Side-chain replacements in a minibinder against a seed plant CS domain

A site built largely of β-strands, with aromatic side chains lying among polar and charged ones, poses a mixed chemical problem: a binder must cover the nonpolar surface while replacing the hydrogen bonds that neighboring groups make with water. The target here is a CS domain-containing protein from seed plants (Spermatophyta). Nothing below rests on binding measurements; all structures and outcomes are predicted.

Target sequence: MAEKLAPEKRHSFLHNGQKVFEWDQTLDEVNMYINLPPNVHSKQFYCKIQSKHLELGIKGNPPYLNHDLTCPVKTDSSFWTLEDDIMHITLQKRDKGQTWASPIVGQGQLDPYATDLEQKRLMLQRFQEEIAINIEIVKNRVTLTHIPNVGHVTLL

Starting 63-residue minibinder: QPSPEDLRRVRRAIARARDEDDEDAPVIIEPGKGETSSDIRAALRPVAEEEGGRQRPVIIRSQ

Backbone model:
């Protein structure tokens, strides 16, 4: 059984020395974490996830973020949650093989070295998942069509 | 992989929110014994797809 790598450290986007959001990503998802003011009732927060756009803030106020996403997401399966004054946004990548250098165009951008490391990390994770799938296929061996004169392998 | 119990809890919370007269009524989820907010978010992934992208506030209330 393959063990998961140590948890990835979240990336931070700072503006004028203040953290605007943190983010990380997996093969399938981009996560954003936003610290919220503690004196605002949870019902006053909103988050609108569109295929290529994200808007969020406090109802009746100018938006805190109102910007284009780096790549398209699947709105049907993207969602957001509130817990302990943190808004956690989970964006489902439309292209699940694509590594994002930032969650928002021009914001949270990884430098080229960090982007390269991120790509390598996700490529390794993909390779490990492919290995785990192959191990599971072998362990759960299902009768495959066997042709006595010719070897036959059915890939799943 | 979310457990069947986690999935049921999330679905029930969404159903309760949908019964409200307010389309913006939050979905309130309290993790069960031994569940984490990560477990709840894992259950939200497939259920969000089933609900057709409705983006109500989802509040995870820790005990």
């Amino acid at each position: 059984m393959a063990e998961k790598l140590a948890p990835e450290k979240r990336h931070s986007f700072l503006h004028n020395g203040q953290k605007v959001f943190e983010w990380d990503q997996t093969l399938d998802e981009v996560n954003m974490y936003i610290n919220l003011p503690p004196n605002v009732h949870s019902k006053q927060f909103y988050c609108k996830i569109q295929s290529k756009h994200l808007e969020l803030g406090i109802k009746g106020n100018p938006p805190y973020l109102n910007h284009d996403l780096t790549c398209p997401v699947k709105t049907d399966s993207s969602f957001w949650t509130l817990e302990d004054d943190i808004m956690h946004i989970t964006l489902q990548k439309r292209d699940k093989g694509q590594t994002w250098a930032s969650p928002i165009v021009g914001q949270g951008q990884l430098d080229p070295y960090a982007t390269d490391l991120e790509q390598k990390r996700l490529m390794l994770q993909r390779f490990q998942e492919e290995i785990a799938i192959n191990i599971e296929i072998v362990k759960n061996r299902v009768t495959l069509t066997h042709i006595p004169n010719v070897g036959h392998v059915t890939l799943l | 992989q979310p457990s069947p119990e986690d999935l049921r809890r999330v679905r029930r919370a969404i159903a309760r929110a949908r019964d409200e007269d307010d389309e913006d009524a939050p979905v309130i989820i309290e993790p069960g014994k031994g569940e984490t907010s990560s477990d709840i978010r894992a259950a939200l992934r497939p259920v969000a797809e089933e609900e057709g992208g409705r983006q109500r506030p989802v509040i995870i209330r820790s005990q």

The binder meets the site mainly through its second helix, its second strand and the loop between them. Each candidate is made from the running best, initially the starting design, and compared with it. Replacements always refer to the binder.

The first candidate combines D22E and A48G. Loop residue Asp22 forms a salt bridge with target Lys43, and helical Ala48 rests against target Ser77. With these replacements, the complex is predicted to form far less readily, and they are dropped. No reliable pose emerges. Glycine may loosen the helix, although its effect cannot be separated from that of the longer acid.

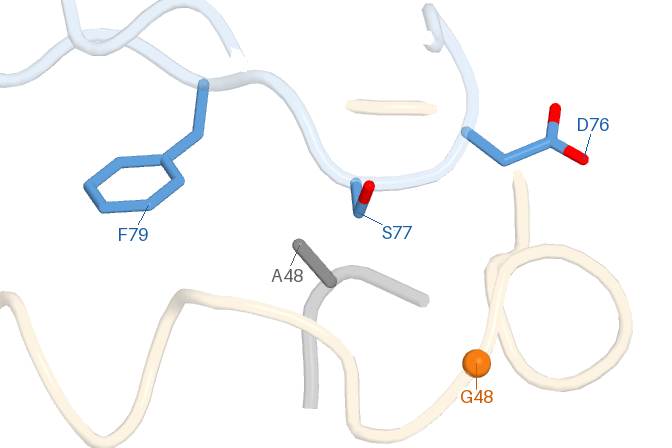
A48G overlaid on the earlier pose near target Asp76, Ser77 and Phe79, with the old side chain gray, the new one orange and target residues blue. Dashes in these pictures mark polar contacts in a single prediction; the discussion ignores those that don't recur across predictions.

R41Q and I60R come next. Helical Arg41 lies against target Phe79 and His88, hydrogen-bonds to Thr81 and His88, and pairs with Glu83. Strand residue Ile60 contacts target Thr81 and Glu83 and bonds to Leu82 backbone to backbone. Predicted binding worsens greatly, so neither is kept. The binder finds no dependable placement, perhaps because one position loses its charge and the other its compact nonpolar group.

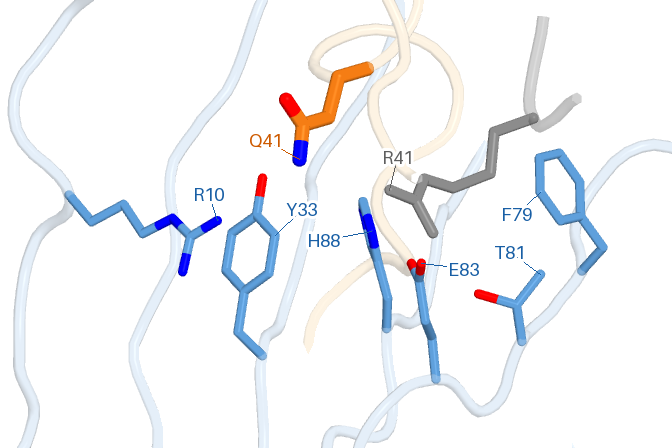
R41Q overlaid on the earlier pose near target Phe79, Thr81, Glu83 and His88.

D22W and I60D replace the partner of target Lys43 and the isoleucine beside target Thr81 and Glu83. The modelled binder falls far behind the running best and is set aside. Its pose is uncertain. Tryptophan cannot form a salt bridge, and aspartate, a poor strand former, might also repel Glu83.

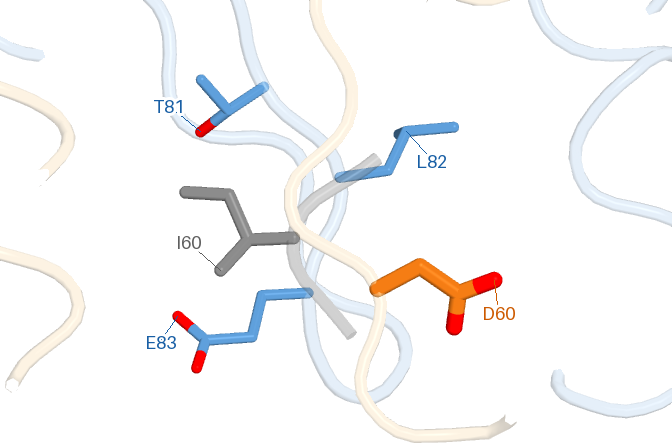
I60D overlaid on the earlier pose near target Thr81, Leu82 and Glu83.

R54S alters a loop residue with no persistent target contact, while V58I enlarges a strand residue that touches target Thr81 and bonds to the Leu82 backbone. The complex is predicted to form more readily, making this the running best. Ile58 keeps those contacts and reaches target Phe79, while Ser54 only grazes Trp80. Elsewhere, binder Pro26 meets target Lys43, but binder Gln55 and Ser62 lose contacts. Added nonpolar coverage is a plausible cause, though neither replacement is tested alone.

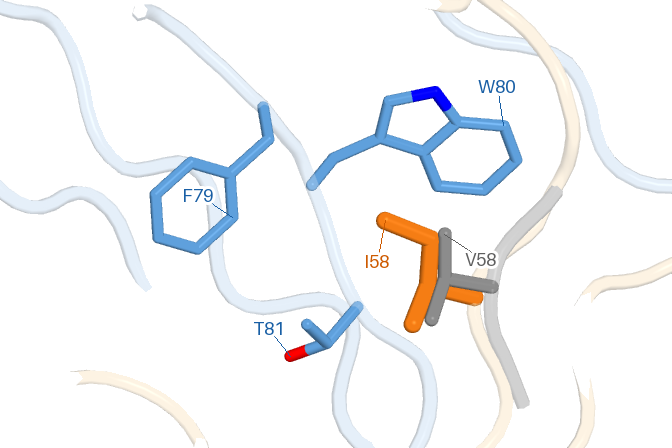
V58I beside target Phe79, Trp80 and Thr81.

D22Q neutralizes the partner of target Lys43, and R41K changes the base that engages target Thr81, Glu83 and His88. Predicted binding holds, and the running best stays. Gln22 makes little contact with Lys43, while Lys41 retains Glu83 and His88 but loses Thr81. This suggests that the Lys43 salt bridge is dispensable and that another flexible cation can serve at position 41.

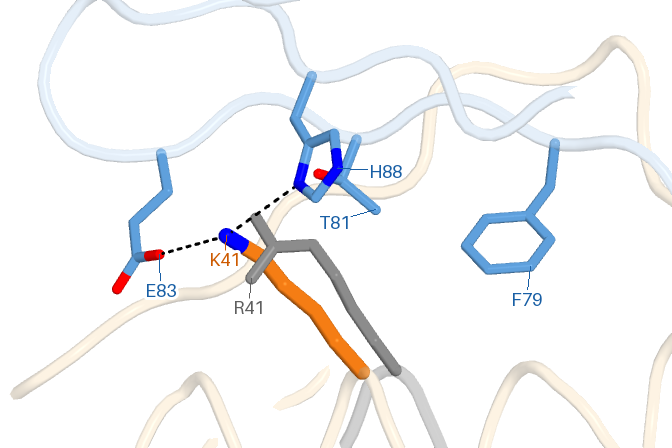
R41K among target Phe79, Thr81, Glu83 and His88.

G53L replaces a loop glycine whose backbone bonds to that of target Asp76, and I59V shortens a strand residue touching target Ser42 and Leu82. The candidate is computed to outperform the running best and takes its place. Leu53 has no lasting contact, and Val59 keeps only Leu82. However, binder Arg41 regains target Phe79, and binder Ser62 bonds to target Asp84. The contacts at the replaced positions do not explain the gain.

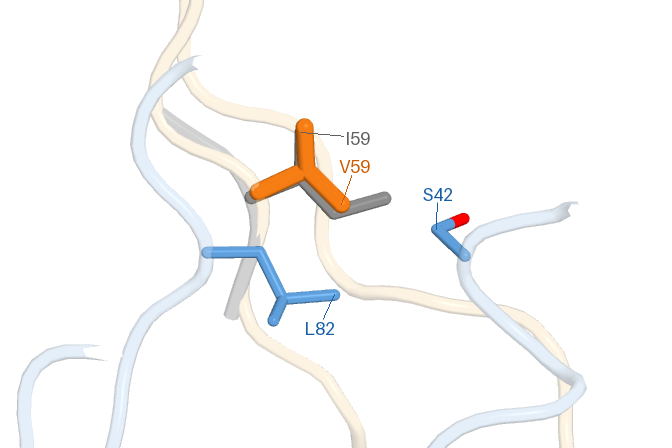
I59V beside target Ser42 and Leu82.

E49D shortens a helical residue that touches target Ser77 and the Asp76 backbone. I58P replaces the isoleucine lying on target Thr81 and bonded to Leu82. The complex is expected to form much less readily, and the pair is rejected. Both new residues merely brush the target, the pose shifts, and salt bridges to target Lys43 and Lys59 disappear. Proline lacks an amide hydrogen and fits strands poorly, which probably disrupts the backbone pairing.

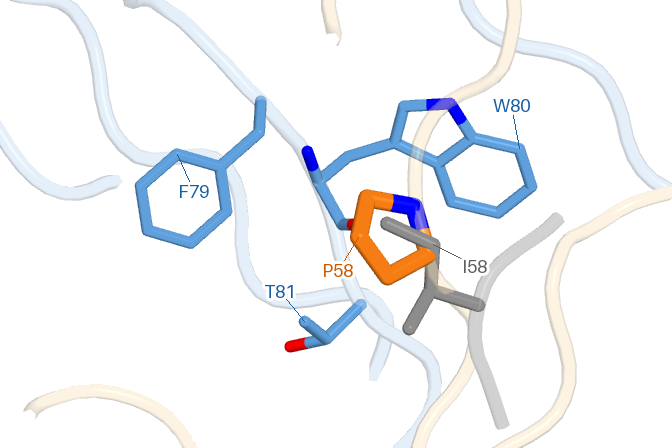
I58P beside target Phe79, Trp80 and Thr81.

P31R changes a first-strand residue with no regular target contact, and R56F a loop residue that skims target Trp80. Predicted binding improves, and both are carried forward. Arg31 forms a salt bridge with target Glu83 as Arg41 gives up its own. Phe56 hydrogen-bonds to Trp80 through the backbone, and binder Ile58 again reaches target Phe79. Charge pairing and a better-seated loop may each contribute.

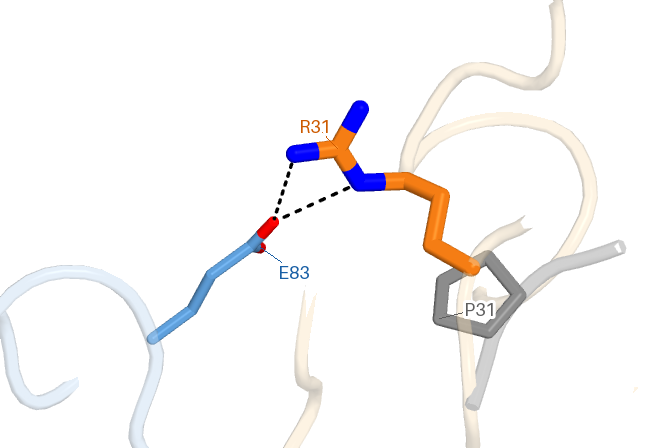
P31R beside target Glu83.

R31W and F56I revisit these positions, which engage target Glu83 and Trp80, respectively. The modelled binder greatly underperforms the running best and is discarded. Trp31 makes no stable contact, Ile56 scarcely meets Trp80, and binder Ile58 leaves target Phe79. Arg41 resumes its pairing with Glu83, which apparently cannot make up for these losses.

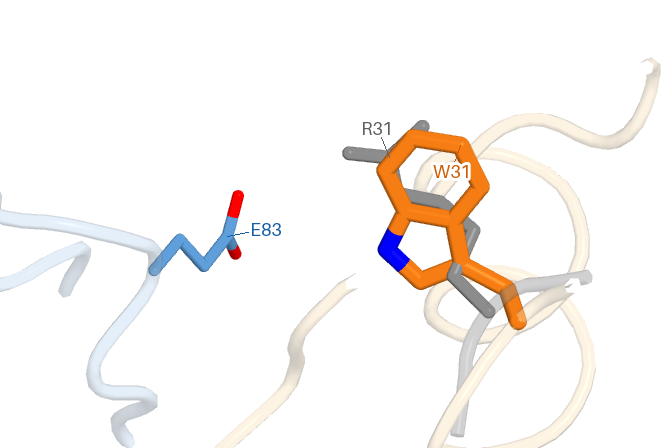
R31W near target Glu83.

R41E reverses the charge facing target Thr81 and His88, while L44N makes a helical residue on target Phe79 polar. Complex formation is predicted to be far less favorable, leaving the running best unchanged. No credible pose is obtained. Glutamate may be repelled by target Glu83, and asparagine is a poor match for an aromatic ring.

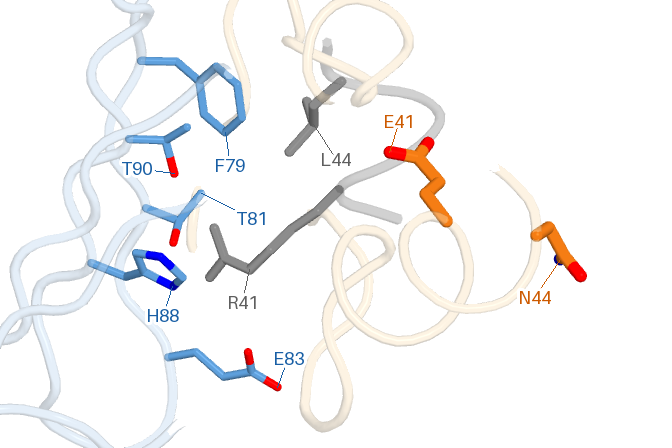
R41E and L44N overlaid on the earlier pose near target Phe79, Thr81, Glu83, His88 and Thr90.

L44F enlarges the leucine on target Phe79, and F56A trims the residue bonded to target Trp80. Computed binding worsens, and the pair is not retained. Phe44 still lies on Phe79, but Ala56 hardly touches Trp80, although binder Ile58 gains a backbone bond there. As with isoleucine, the loop may sit less well without phenylalanine; extra bulk at position 44 could also be responsible.

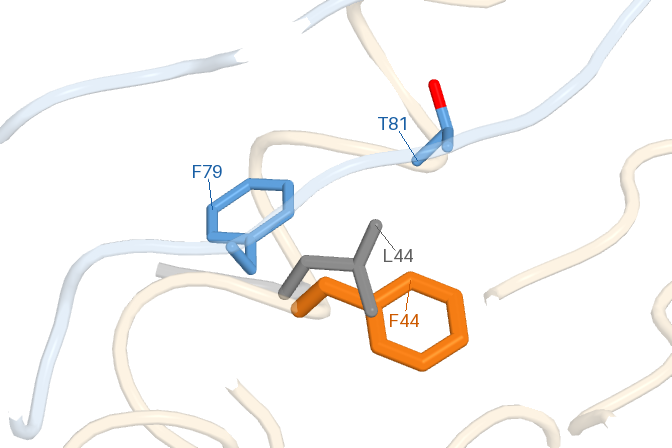
L44F beside target Phe79 and Thr81.

E49I replaces the glutamate against target Ser77, and L53P a leucine in faint contact with target Asp76, Ser78 and Phe79. The candidate is predicted to trail the running best by a wide margin and is dropped. Its placement is unresolved. A β-branched residue may strain the helix, or proline may restrict the following loop.

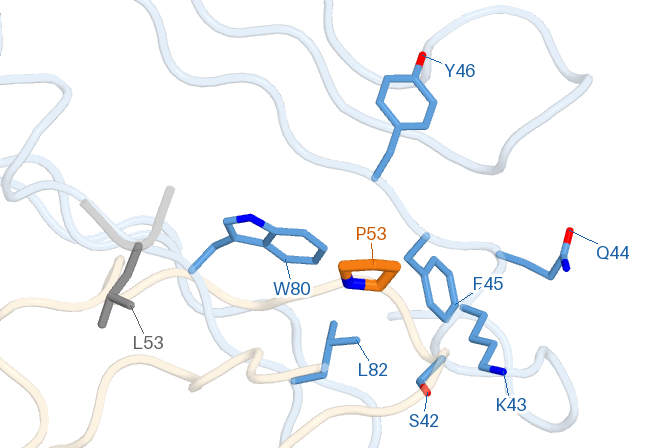
L53P overlaid on the earlier pose, with target Ser42 to Tyr46, Trp80 and Leu82.

R41F and A48G alter the helix where it meets target Thr81, His88 and Ser77. The modelled complex forms far less readily, so neither advances. There is no trustworthy pose to inspect. Phenylalanine cannot supply arginine's hydrogen bonds, and glycine again removes a helix-favoring methyl group.

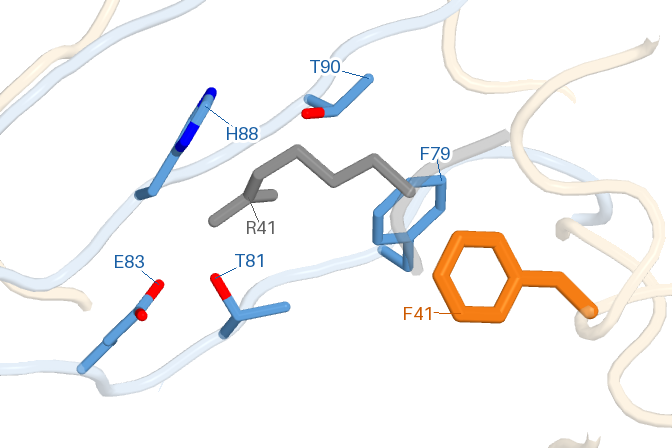
R41F overlaid on the earlier pose near target Phe79, Thr81, Glu83, His88 and Thr90.

R41M and A48R replace the same residues, one bonded to target Thr81 and His88 and the other resting on Ser77. Predicted binding deteriorates sharply, and the running best stands. The pose is again uncertain. Methionine offers length without charge, while arginine may be too large for the space that alanine occupies.

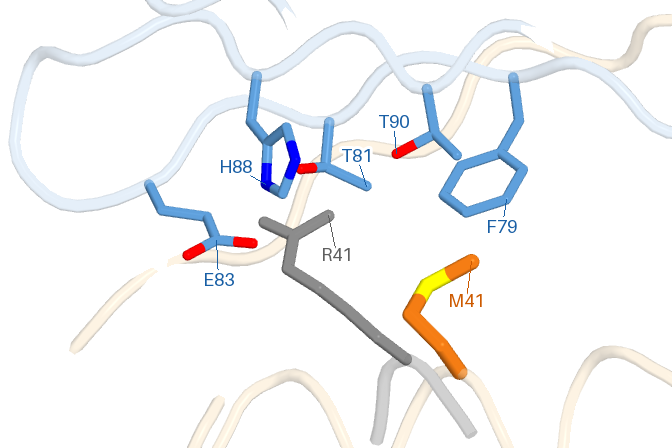
R41M with target Phe79, Thr81, Glu83, His88 and Thr90.

P46V changes a helical residue with no sustained target contact, and P57S a loop residue lying on target Trp80. The binder is predicted to surpass the running best and succeeds it. Val46 remains clear of the target, and Ser57 still lies on Trp80. The contacts offer no explanation, but removing prolines may permit a more regular helix or a more relaxed approach to the strand.

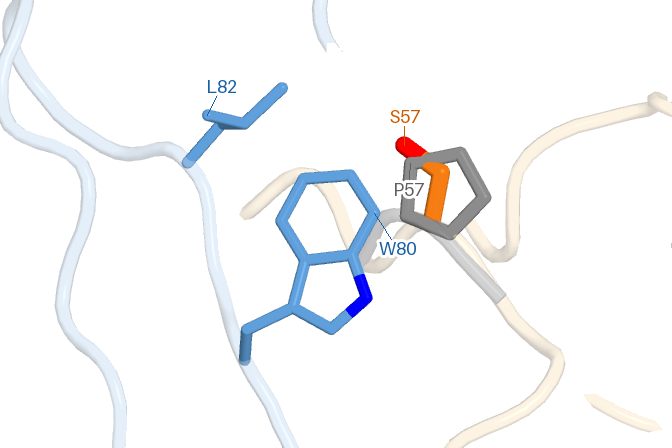
P57S beside target Trp80 and Leu82.

R41M is then paired with I60L. Arg41 now hydrogen-bonds to target Thr81, His88 and Thr90, while Ile60 touches Thr81 and Glu83 and pairs with Leu82. The complex is computed to form much less readily, and both are rejected. Met41 lies on Phe79 and Thr81 without hydrogen bonding, and Leu60 keeps Leu82 and Glu83 but loses Thr81. Nonpolar contact seems a poor substitute for arginine's polar network, though the loss of β-branching at position 60 may also count.

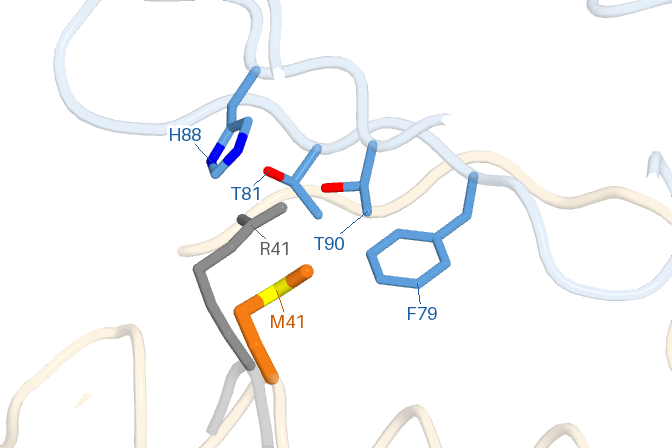
R41M among target Phe79, Thr81, His88 and Thr90.

R31Y replaces an arginine now paired with target Glu83 and Asp84, and L44N the leucine on target Phe79. Predicted binding declines, and the candidate is set aside. Tyr31 hydrogen-bonds to Glu83, and Asn44 still touches Phe79. A neutral donor probably serves this acidic patch less well than a cation, and an amide gives the ring less nonpolar cover.

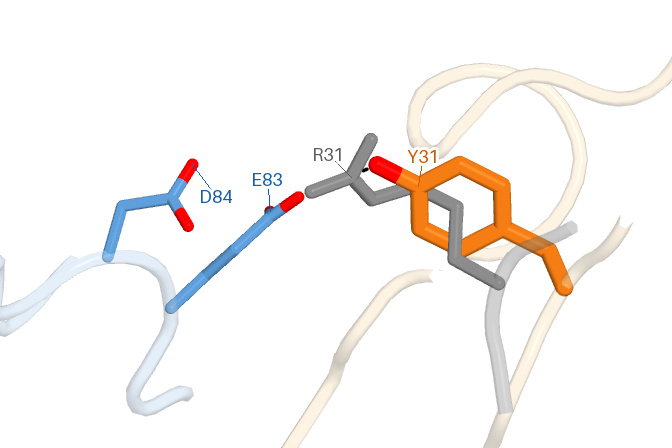
R31Y beside target Glu83 and Asp84.

R31K changes the base facing target Glu83 and Asp84, while V59I restores the original residue beside target Leu82. The modelled binder performs about like the running best, which is retained. Lys31 pairs with Glu83 alone, and Ile59 touches target Ser42 as well as Leu82. Positive charge appears to matter more than its exact form at position 31, and either branched residue seems to suit position 59.

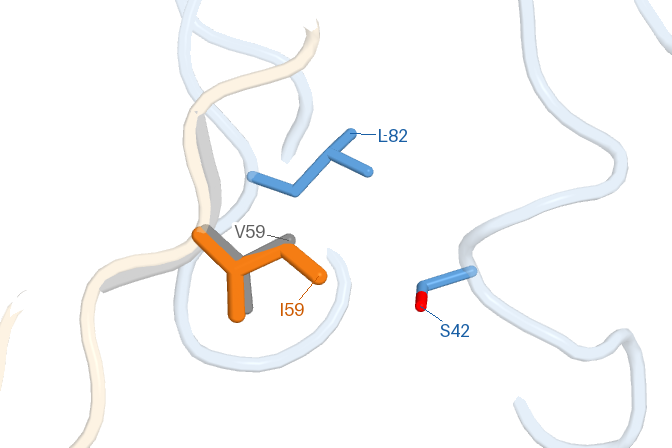
V59I beside target Ser42 and Leu82.

L53N replaces the leucine that skims target Asp76, Ser78 and Phe79, and I60R the isoleucine engaging target Thr81, Leu82 and Glu83. Predicted complex formation is far poorer, and neither is adopted. Asn53 remains peripheral. Arg60 gains a salt bridge with target Asp84 but loses the Leu82 backbone bond, while binder Ile58 and Val59 lose side-chain contacts. The new charge pair probably comes at the expense of a closely fitted strand.

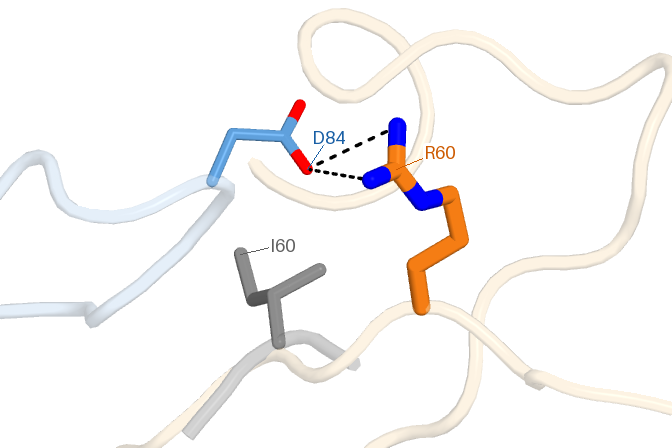
I60R near target Asp84, with the earlier binder overlaid on the new pose.

The best design overall carries P31R, P46V, G53L, R54S, R56F, P57S, V58I and I59V. It is predicted to bind far better than the starting design, and its interface is modelled with confidence.

Final sequence: QPSPEDLRRVRRAIARARDEDDEDAPVIIERGKGETSSDIRAALRVVAEEEGLSQFSIVIRSQ

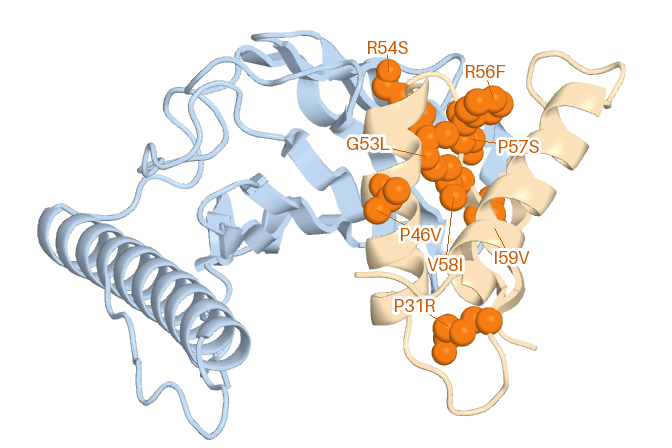
The final complex, with the target pale blue, the binder pale orange and side chains that differ from the start as orange spheres.

Because replacements come in pairs, preferences at single positions remain inferences. The predictions favor a binder strand that pairs with the backbone of target Leu82 and presents β-branched nonpolar side chains: isoleucine at position 58 over target Phe79 and Thr81, valine or isoleucine at 59, and isoleucine at 60. Just before that strand, Phe56 and Ser57 engage target Trp80 in the best design.

They also favor arginine, or alternatively lysine, at binder position 31 opposite target Glu83 and Asp84, and at position 41 near target Thr81 and His88. Along the helix, Leu44 and the small Ala48 cover target Phe79 and Ser77, while the unvaried Arg45 pairs with target Glu29. The salt bridge to target Lys43 appears less important. The predictions argue against neutral or acidic residues at 41, aromatic residues at 31, glycine or arginine at 48, proline at 53 or 58, and any charge at 60, even one that gains a salt bridge.